Side-chain swaps in an antibody Fv modelled against a thioredoxin domain-containing protein

The starting design was an antibody Fv set against a thioredoxin domain-containing protein from Pseudomonadota, with both variable domains in contact. All structures and binding effects described here were inferred by computation, not observed in experiments.

Target sequence: MPEIVVSDLSQLETAINESPAVLAYFSGPNCNVCKVVKPKILELLKSQFPQMDLYYVDCDALPQAASQYGVLSIPAVALFFDRKETKRLVRTFSIGELEQAISRPYELLFTD

Starting design: VH: QVQLQQSGADLVRPGASVKLSCTASGFSISDKAMHWVKQRPEQGLEWIGRIIIALGTTKYAPKFQDKATLTADTSSNTAYLQLSSLTSEDTAVYYCGRNLFFLSWGQGTTLTVSS VL: DIVMTQSQKLMSTSVGDRVSITCKASQIVKTYLAWYQQKPGQSPKPLIYLATKRHTGVPDRFTGSGSGTDFTLTINNVQSDDLADYFCLQAYSDPPTFGAGTKLELK

Predicted structure:
């Protein structure tokens, strides 16, 4: 059930290139909104998108990952399907917006 | 009812090119990933590539990067595999497949490359 | 490339038996594994996807199990119609790769 805490940049790059579906979550230890949003994202994935893992990026611990992916503010979500970034949501997004952003590409890959 | 209908068997000379087709019914090829696979008795099944129209992606196995070209025509609901510079190593059965897990397969097209 | 190994190339069985066919990935593929049945002269028929989910119309005597690197297709109460080649596919890492197959025959 997985949240995967990214320990170095190569781990995130490998995930994007290997996995058909990746949610990268850019956060930080001093971001109170990020802490509230993360469990809501995890519940959404568990209940509706079980093939999608959350890759947690601490932007204080891994500042190059944030700059390489162009993250200007947190929280941010970047969605990757078929190794391509399909959507990015930054700071003020709802779980409903996230659900809609995931649903179509997820359906393309995983449903019959 | 989902169906993938492939073009008929083909006999071609070395050095030529061929374009194999896979026509879908029961779904739109713009709504799913479309794949191609090569099967030979000694080599088993080898993935050639996939095209996902909705995502704008086309991917190839490295072995087929300079051999195969995947295209699609949404108006005819048909995916295509073009193979160039044919050699005897290209003699095989070619399948198209739908979905990440190949939950529908075409009936296969036998390609024979012979002088 | 991820190598999918089916260590049993040929298995002999009897009607009514339980048979387990294994597939091992050289790297973790999570649950992105599928199983297929192929009879001579036919295209592959999907049996299992996402390691454990039966495709529509597949009898419940076919079950898939495993995750990560080690996967099993189990056929309970083998029928004569189950004579075929069985192979796995990993669909986690590009390029997707297939096992070499296990042929099931009756004694």
């Amino acid at each position: 059930m997985p949240e995967i805490v990214v320990s170095d940049l190569s781990q995130l790059e490998t995930a994007i290139n290997e996995s058909p579906a990746v949610l990268a979550y850019f956060s930080g230890p001093n971001c109170n909104v990020c802490k509230v949003v993360k469990p809501k994202i995890l519940e959404l994935l568990k209940s509706q998108f079980p093939q999608m893992d959350l890759y947690y990026v601490d932007c204080d611990a891994l500042p190059q990952a944030a700059s390489q992916y162009g993250v200007l503010s947190i929280p941010a979500v970047a969605l990757f399907f078929d190794r391509k970034e399909t959507k990015r949501l930054v700071r003020t997004f709802s779980i409903g917006e996230l659900e809609q952003a995931i649903s179509r590409p997820y359906e393309l890959l995983f449903t019959d | 009812q989902v169906q993938l209908q492939q073009s008929g068997a083909d006999l071609v000379r070395p050095g030529a090119s061929v374009k194999l087709s896979c026509t879908a019914s029961g779904f739109s090829i713009s709504d799913k990933a479309m794949h191609w696979v090569k099967q030979r008795p000694e080599q088993g099944l080898e993935w050639i590539g996939r095209i996902i129209i909705a995502l704008g992606t086309t991917k190839y196995a490295p072995k087929f990067q300079d051999k195969a070209t995947l295209t699609a025509d949404t108006s005819s609901n048909t995916a295509y595999l073009q193979l160039s510079s044919l050699t005897s190593e290209d003699t095989a059965v070619y399948y198209c497949g739908r979905n990440l897990f190949f939950l529908s397969w075409g009936q296969g097209t036998t390609l024979t490359v012979s002088s | 490339d991820i190598v999918m190994t089916q260590s049993q190339k040929l298995m002999s069985t009897s009607v009514g038996d339980r048979v387990s066919i294994t597939c091992k990935a050289s790297q973790i593929v999570k649950t992105y594994l599928a199983w297929y049945q192929q009879k001579p002269g036919q295209s592959p028929k999907p049996l299992i996807y996402l390691a454990t989910k039966r495709h529509t119309g597949v009898p419940d005597r076919f079950t898939g199990s495993g995750s990560g690197t080690d996967f099993t297709l189990t056929i309970n109460n083998v029928q004569s119609d189950d004579l075929a080649d069985y192979f796995c596919l990993q669909a986690y890492s590009d390029p997707p790769t297939f096992g070499a197959g296990t042929k099931l025959e009756l004694k």

Numbering is sequential along each chain. Binder residues are marked VH or VL, and unmarked residues belong to the target.

VH lay along the target's C-terminal helix and tail, from Arg104 to Asp112, and reached across to the turn from Phe81 to Lys84. VL covered the region around Pro20 and the stretch from Gln51 to Asp53. Salt bridges joined VH Asp31 to Arg104, VH Arg50 to Asp82, VH Arg98 to Asp112, VL Lys30 to Asp53 and VL Asp94 to Arg83. Each mutant was built on the current lead and compared with it, beginning with this design.

Mutant 1. Swapping VH aspartate 31 to glycine and VH alanine 54 to leucine was predicted to be an affinity-neutral change, and the lead stayed. VH Gly31 gave up the salt bridge to Arg104 and only grazed Leu108. VH Leu54 rested against both of these helix residues, where alanine had reached only Leu108, and VH Ile52 also gained contact with Leu108. The added packing may have offset the lost charge pair.

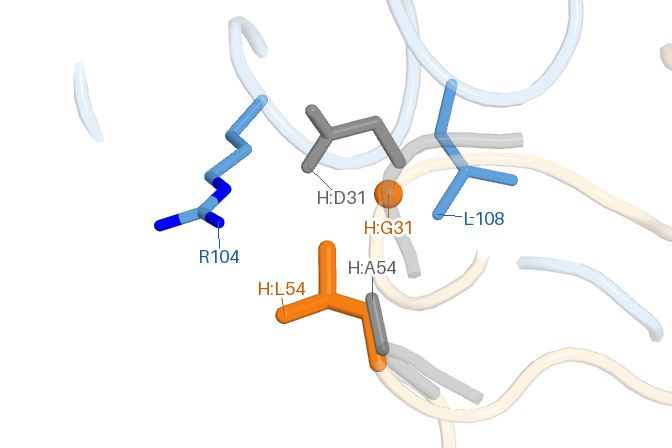
VH alanine 54 to leucine and VH aspartate 31 to glycine beside Arg104 and Leu108, with old side chains gray, new ones orange and target residues blue. Dashes in these pictures mark polar contacts in a single prediction; some don't hold up in repeat predictions, and the text doesn't count them.

Mutant 2. With VH threonine 57 to tyrosine and VH asparagine 99 to methionine, the binder was expected to bind far less avidly than the current lead. VH Thr57 had hydrogen-bonded to Asp82 and leaned on Lys84, while VH Asn99 had bonded to the backbone of Thr111. The mutant could not be placed reliably on the target. Methionine cannot donate a side-chain hydrogen bond and tyrosine needs much more room than threonine, so either swap could have been responsible.

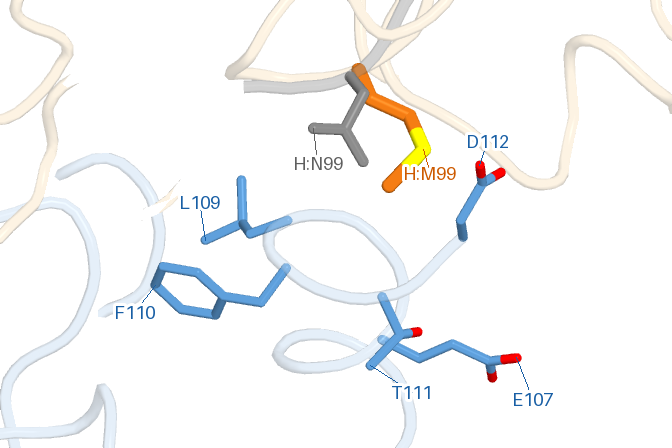
VH asparagine 99 to methionine, with the target's Glu107 and Leu109 through Asp112.

Mutant 3. VH serine 30 to proline with VL tyrosine 92 to histidine made predicted binding about the same, and neither swap was kept. VH position 30 remained at the fringe, brushing Leu108. VL Tyr92 had lain against Ser19 and Pro20, whereas the histidine met Glu18 and bonded through its backbone to Arg83. The smaller ring appeared to trade one set of contacts for another.

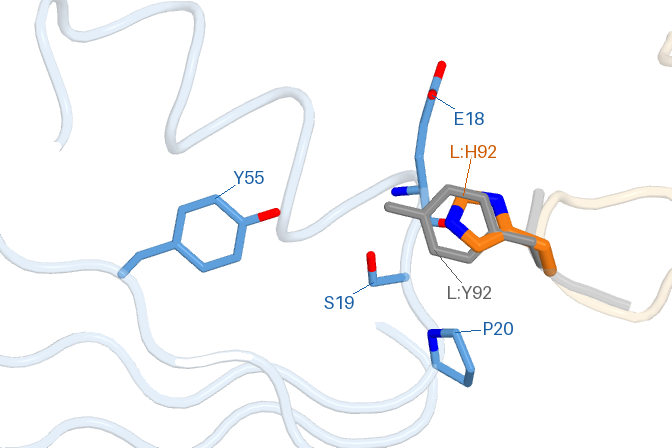
VL tyrosine 92 to histidine near Glu18, Ser19 and Pro20.

Mutant 4. The VH lysine 32 to threonine mutant was computed to keep roughly the affinity of the current lead, which it did not replace. The lysine had hydrogen-bonded to Thr111 and to the backbone of Glu107 and Thr111, while threonine merely skimmed Leu108. Those bonds evidently added little on balance, perhaps because fixing a flexible lysine and stripping its water costs about as much as the bonds return.

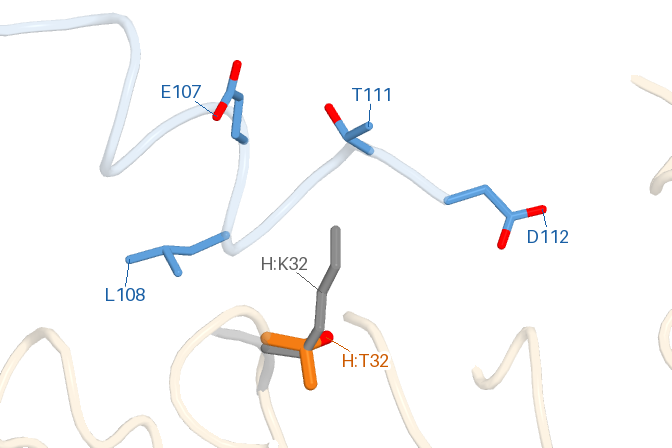
VH lysine 32 to threonine among Glu107, Leu108, Thr111 and Asp112.

Mutant 5. Swapping VH arginine 50 to glutamate and VL lysine 30 to histidine was a strongly affinity-reducing change in the model. The original residues had formed salt bridges with Asp82 and Asp53, respectively, and the mutant had no dependable binding geometry. Glutamate would bring a negative charge toward Asp82, and histidine is shorter than lysine and mostly uncharged. Both charge pairs were probably compromised, although their shares could not be separated.

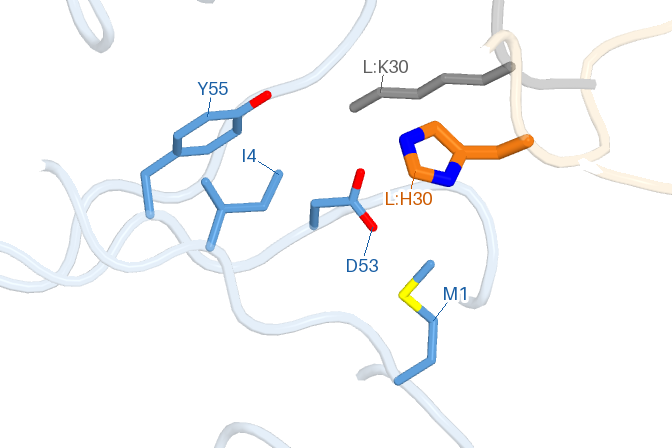
VL lysine 30 to histidine, with Met1, Ile4, Asp53 and Tyr55.

Mutant 6. The binder carrying VH arginine 50 to tyrosine and VL histidine 55 to asparagine was predicted to bind much less avidly than the current lead. Its position on the target was uncertain. Tyrosine removed the positive charge that had paired with Asp82, and the VL swap altered a hydrogen-bond partner of Asp112. Both replacements of VH Arg50 thus accompanied large losses, suggesting that its salt bridge outweighed its proximity to the like-charged Arg83, though neither was tested alone.

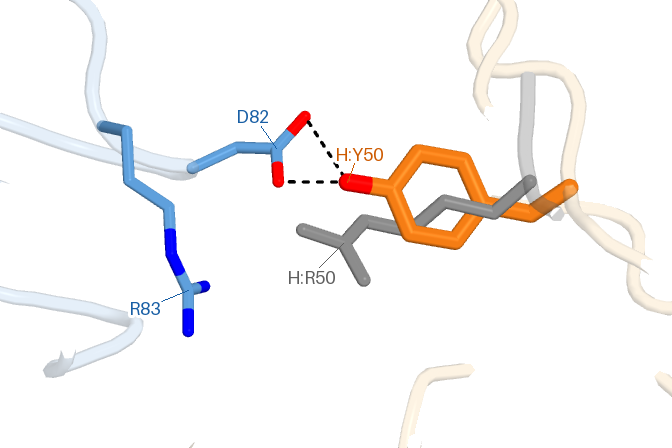
VH arginine 50 to tyrosine next to Asp82 and Arg83.

Mutant 7. VH lysine 32 to glutamate with VL lysine 30 to serine made computed binding far weaker. No convincing complex emerged. Since threonine had been tolerated at VH position 32, the loss of that lysine's hydrogen bonds was an unlikely explanation by itself. More plausible causes were the new negative charge near Glu107 and Asp112, the removal of the VL salt bridge to Asp53, or both.

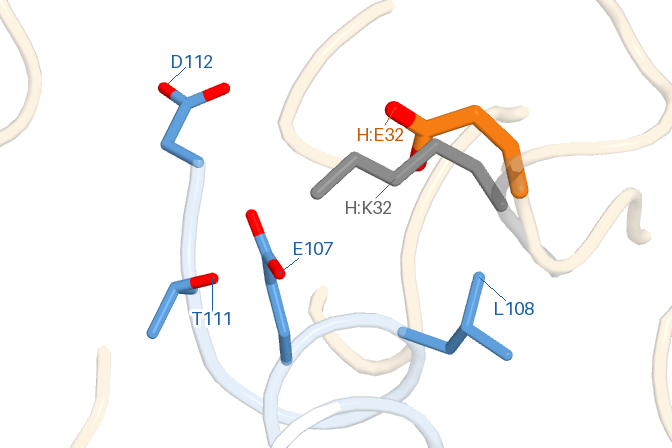
VH lysine 32 to glutamate, shown with Glu107, Leu108, Thr111 and Asp112.

Mutant 8. The mutant with VH aspartate 31 to tryptophan and VH leucine 103 to valine was expected to lose affinity. Tryptophan replaced the Arg104 salt bridge with packing against Arg104 and Leu108, and the shorter valine scarcely reached Asp112. VL Tyr92 gained a hydrogen bond to Asp53, but VH Lys32 lost one to Thr111 and VL His55 lost its bond to Asp112. A looser hold on the target's tail may have contributed to the decline.

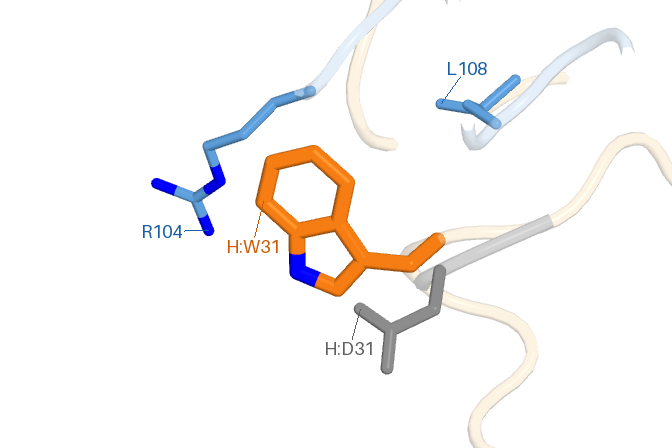
VH aspartate 31 to tryptophan beside Arg104 and Leu108.

Mutant 9. Swapping VH serine 30 to arginine was modelled as an affinity-neutral change and was not carried forward. Both side chains made only glancing contact with Arg104 and Leu108. Together with the earlier proline, this suggested a position too peripheral for size or charge to matter much.

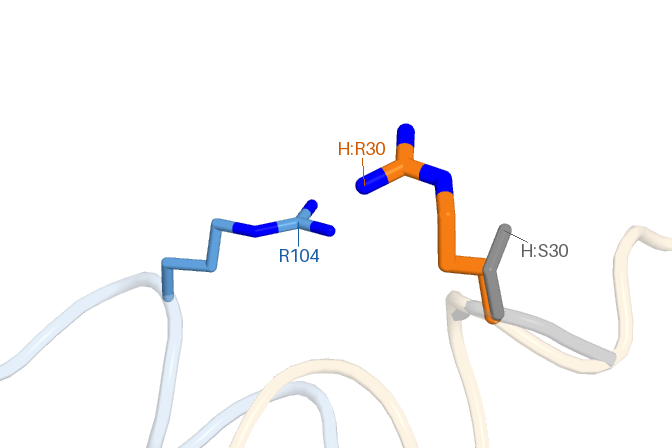
VH serine 30 to arginine near Arg104.

Mutant 10. With VH leucine 55 to methionine, the binder was predicted to bind less avidly than the current lead. Methionine preserved the packing against Phe81 and Leu108 and the backbone hydrogen bond to Lys84, and it also reached Pro105. The contacts therefore did not explain the loss. Branched leucine may simply have fitted this hydrophobic patch better than a more flexible chain.

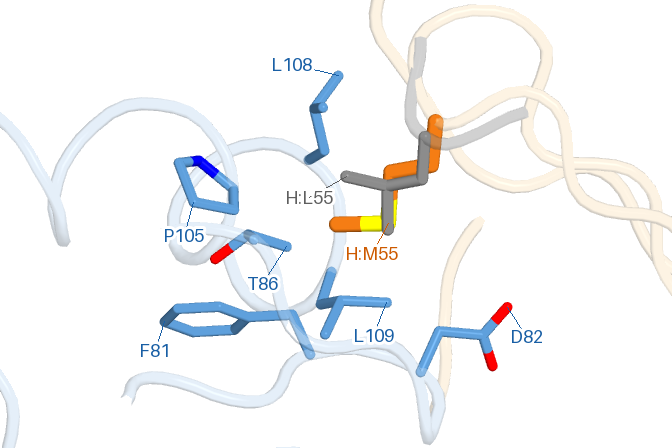
VH leucine 55 to methionine among Phe81, Pro105, Leu108 and Leu109.

Mutant 11. VH isoleucine 52 to glutamate with VL tyrosine 32 to valine made modelled binding much weaker, and the Fv found no well-defined placement. VH Ile52 had sat against Asp82, where glutamate would be expected to meet repulsion. VL Tyr32 had covered Pro20 and Phe110 while hydrogen-bonding to the backbone of Gln51, and valine has neither its ring nor its hydroxyl. Either swap could have disrupted the interface.

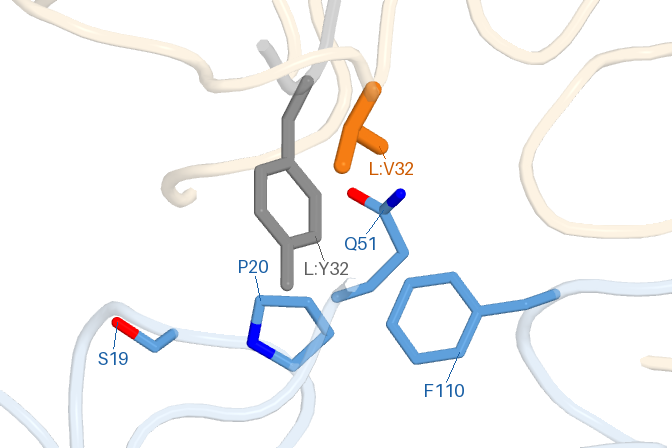
VL tyrosine 32 to valine, with Ser19, Pro20, Gln51 and Phe110.

Mutant 12. The mutant with VH aspartate 31 to glutamine and VH lysine 59 to glutamate was computed to lose affinity. Glutamine forfeited the salt bridge to Arg104. VH Lys59 had hardly engaged the target, whereas glutamate paired with Arg83 but also came close to the like-charged Asp82. Other contacts shifted: VH Ala33 gained a backbone bond to Leu108, while VL Tyr32 left Pro20 and VL His55 lost Asp112. The neighbouring opposite charges of Asp82 and Arg83 may have limited the value of the new salt bridge.

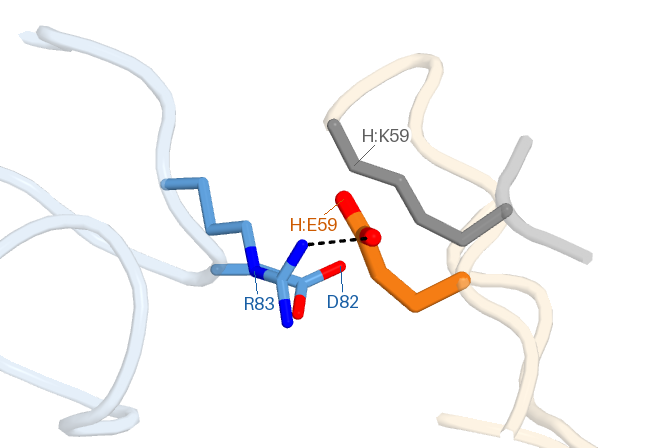
VH lysine 59 to glutamate next to Asp82 and Arg83.

Mutant 13. Swapping VH isoleucine 52 to phenylalanine and VL serine 93 to threonine was predicted to be an affinity-enhancing change, and this mutant became the current lead. The ring kept the contact with Asp82 and extended to Leu108 and Leu109, while VH Ala54 and VH Leu55 ceded Leu108 and VH Leu100 left Pro20. VL Thr93 settled against Glu18, which serine had only brushed. New hydrogen bonds linked VH Lys32 to the Leu108 backbone and VL Tyr92 to Asp53. Covering the helix leucines with an aromatic ring was a plausible benefit, but neither swap was isolated.

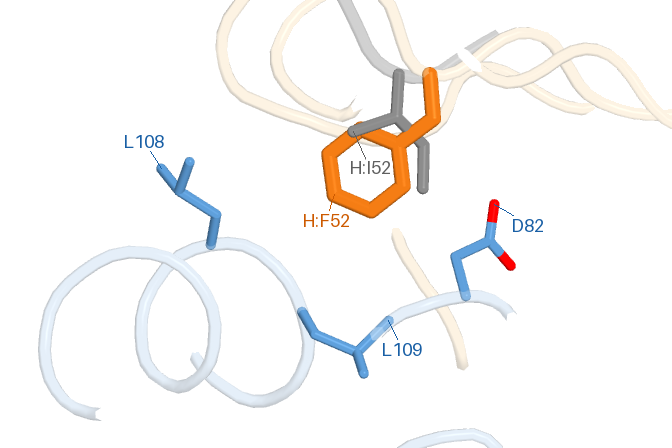
VH isoleucine 52 to phenylalanine, with Asp82, Leu108 and Leu109.

Mutant 14. The binder with VL threonine 31 to asparagine was expected to bind more avidly than the current lead, and it took over that role. Threonine had made only faint contact with Gln51, whereas asparagine hydrogen-bonded to it. The amide's longer reach probably accounted for the gain, which belonged to this swap alone.

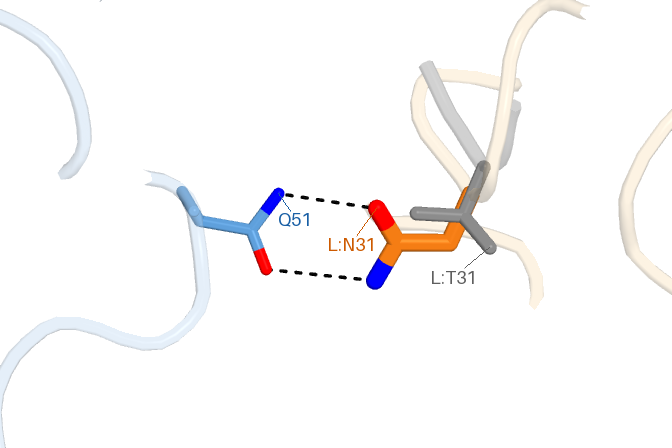
VL threonine 31 to asparagine beside Gln51.

Mutant 15. VH asparagine 99 to aspartate made predicted binding far weaker. Asparagine had hydrogen-bonded to the backbone of Thr111. Aspartate, nearly identical in shape, lost that bond and placed a negative charge near Asp112, and VH Lys32 also lost a bond to Thr111. With the earlier methionine mutant, this pointed to a need for a neutral hydrogen-bond donor here.

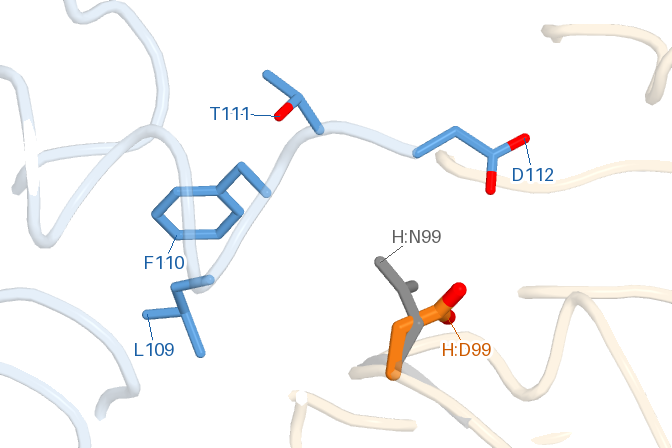
VH asparagine 99 to aspartate, with Leu109, Phe110, Thr111 and Asp112.

Mutant 16. The mutant with VH leucine 100 to tryptophan and VL lysine 30 to arginine was computed to gain affinity and became the current lead. Leucine had rested on Phe110, whereas tryptophan spanned Pro20, Asp82 and Leu109. Arginine retained the Asp53 salt bridge, met Pro2 and hydrogen-bonded to the backbone of Pro50 and Gln51. In exchange, VH Lys32 lost its bond to Glu107, VH Phe52 left Asp82, VL Tyr92 lost a backbone bond to Arg83, and VL Asp94 neared the like-charged Asp82. The broader ring and the extra donors of arginine could both have helped.

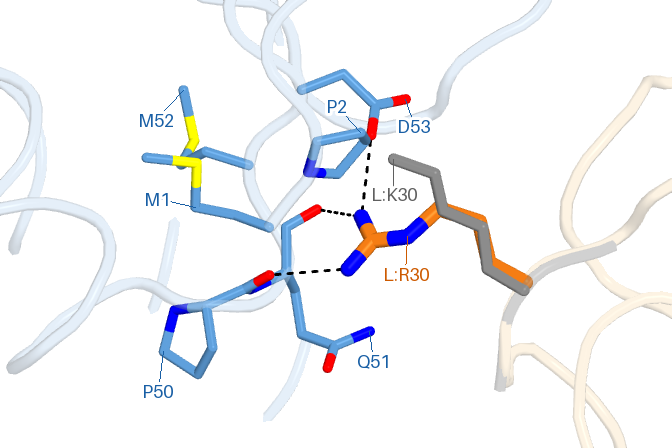
VL lysine 30 to arginine among Pro2, Pro50, Gln51 and Asp53.

Mutant 17. Swapping VH phenylalanine 52 to valine and VL tyrosine 92 to asparagine was modelled as a strongly affinity-reducing change. Valine kept Leu109 but lost Leu108. VL Tyr92 had lain against Pro20 and Asp53 and hydrogen-bonded to the latter, while asparagine only skirted Glu18 through Pro20. Gains elsewhere, including VH Ala54 against Leu108 and a VH Trp100 backbone bond to Leu109, did not compensate. The loss of aromatic surface at one or both positions was the likely cause.

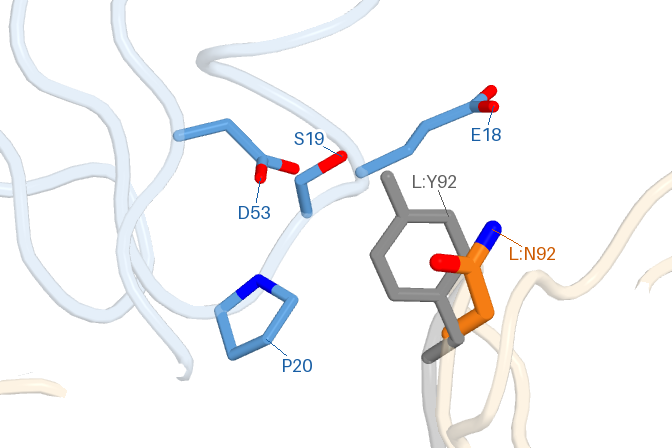
VL tyrosine 92 to asparagine, with Glu18, Ser19, Pro20 and Asp53.

The best design overall was mutant 16, which was predicted to bind far better than the starting design and had a confidently modelled interface. It carried VH Phe52 and VH Trp100 together with VL Arg30, VL Asn31 and VL Thr93.

Final design: VH: QVQLQQSGADLVRPGASVKLSCTASGFSISDKAMHWVKQRPEQGLEWIGRIFIALGTTKYAPKFQDKATLTADTSSNTAYLQLSSLTSEDTAVYYCGRNWFFLSWGQGTTLTVSS VL: DIVMTQSQKLMSTSVGDRVSITCKASQIVRNYLAWYQQKPGQSPKPLIYLATKRHTGVPDRFTGSGSGTDFTLTINNVQSDDLADYFCLQAYTDPPTFGAGTKLELK

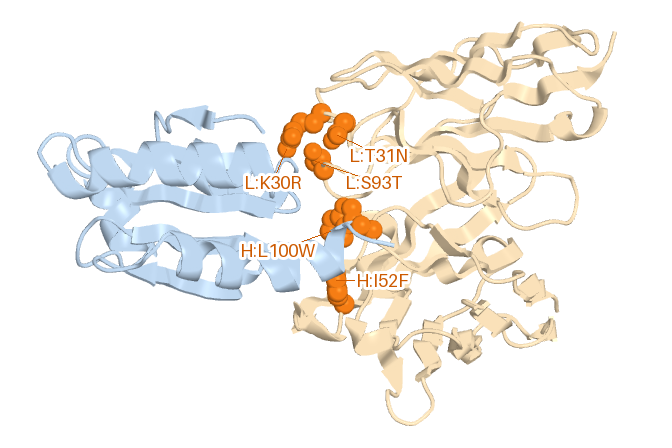
The whole final complex, with the target pale blue, the binder pale orange and side chains that differ from the start as orange spheres.

For this target, the predictions favored broad hydrophobic coverage of the C-terminal helix and the adjacent Pro20. That meant aromatic rings at VH 52 over Leu108 and Leu109, at VH 100 between Leu109 and Pro20, and at VL 32 and VL 92 around Pro20, with leucine at VH 55 against Phe81. Around this core they favored positive residues facing the aspartates: VL Arg30 at Asp53, VH Arg50 at Asp82 and the untested VH Arg98 at Asp112. Neutral amides suited VL 31, facing Gln51, and VH 99, facing the Thr111 backbone. The evidence from single swaps was clearest for those amides and VH Leu55, while the other preferences rested on paired swaps.

VH 30 was permissive, VH 32 accepted threonine, and the VH Asp31 salt bridge was lost without predicted cost only alongside added packing from VH 54. The predictions argued against placing acidic side chains near Asp82, Glu107 or Asp112, removing the positive charges at VH 50 and VL 30, and replacing the interface aromatics with small side chains.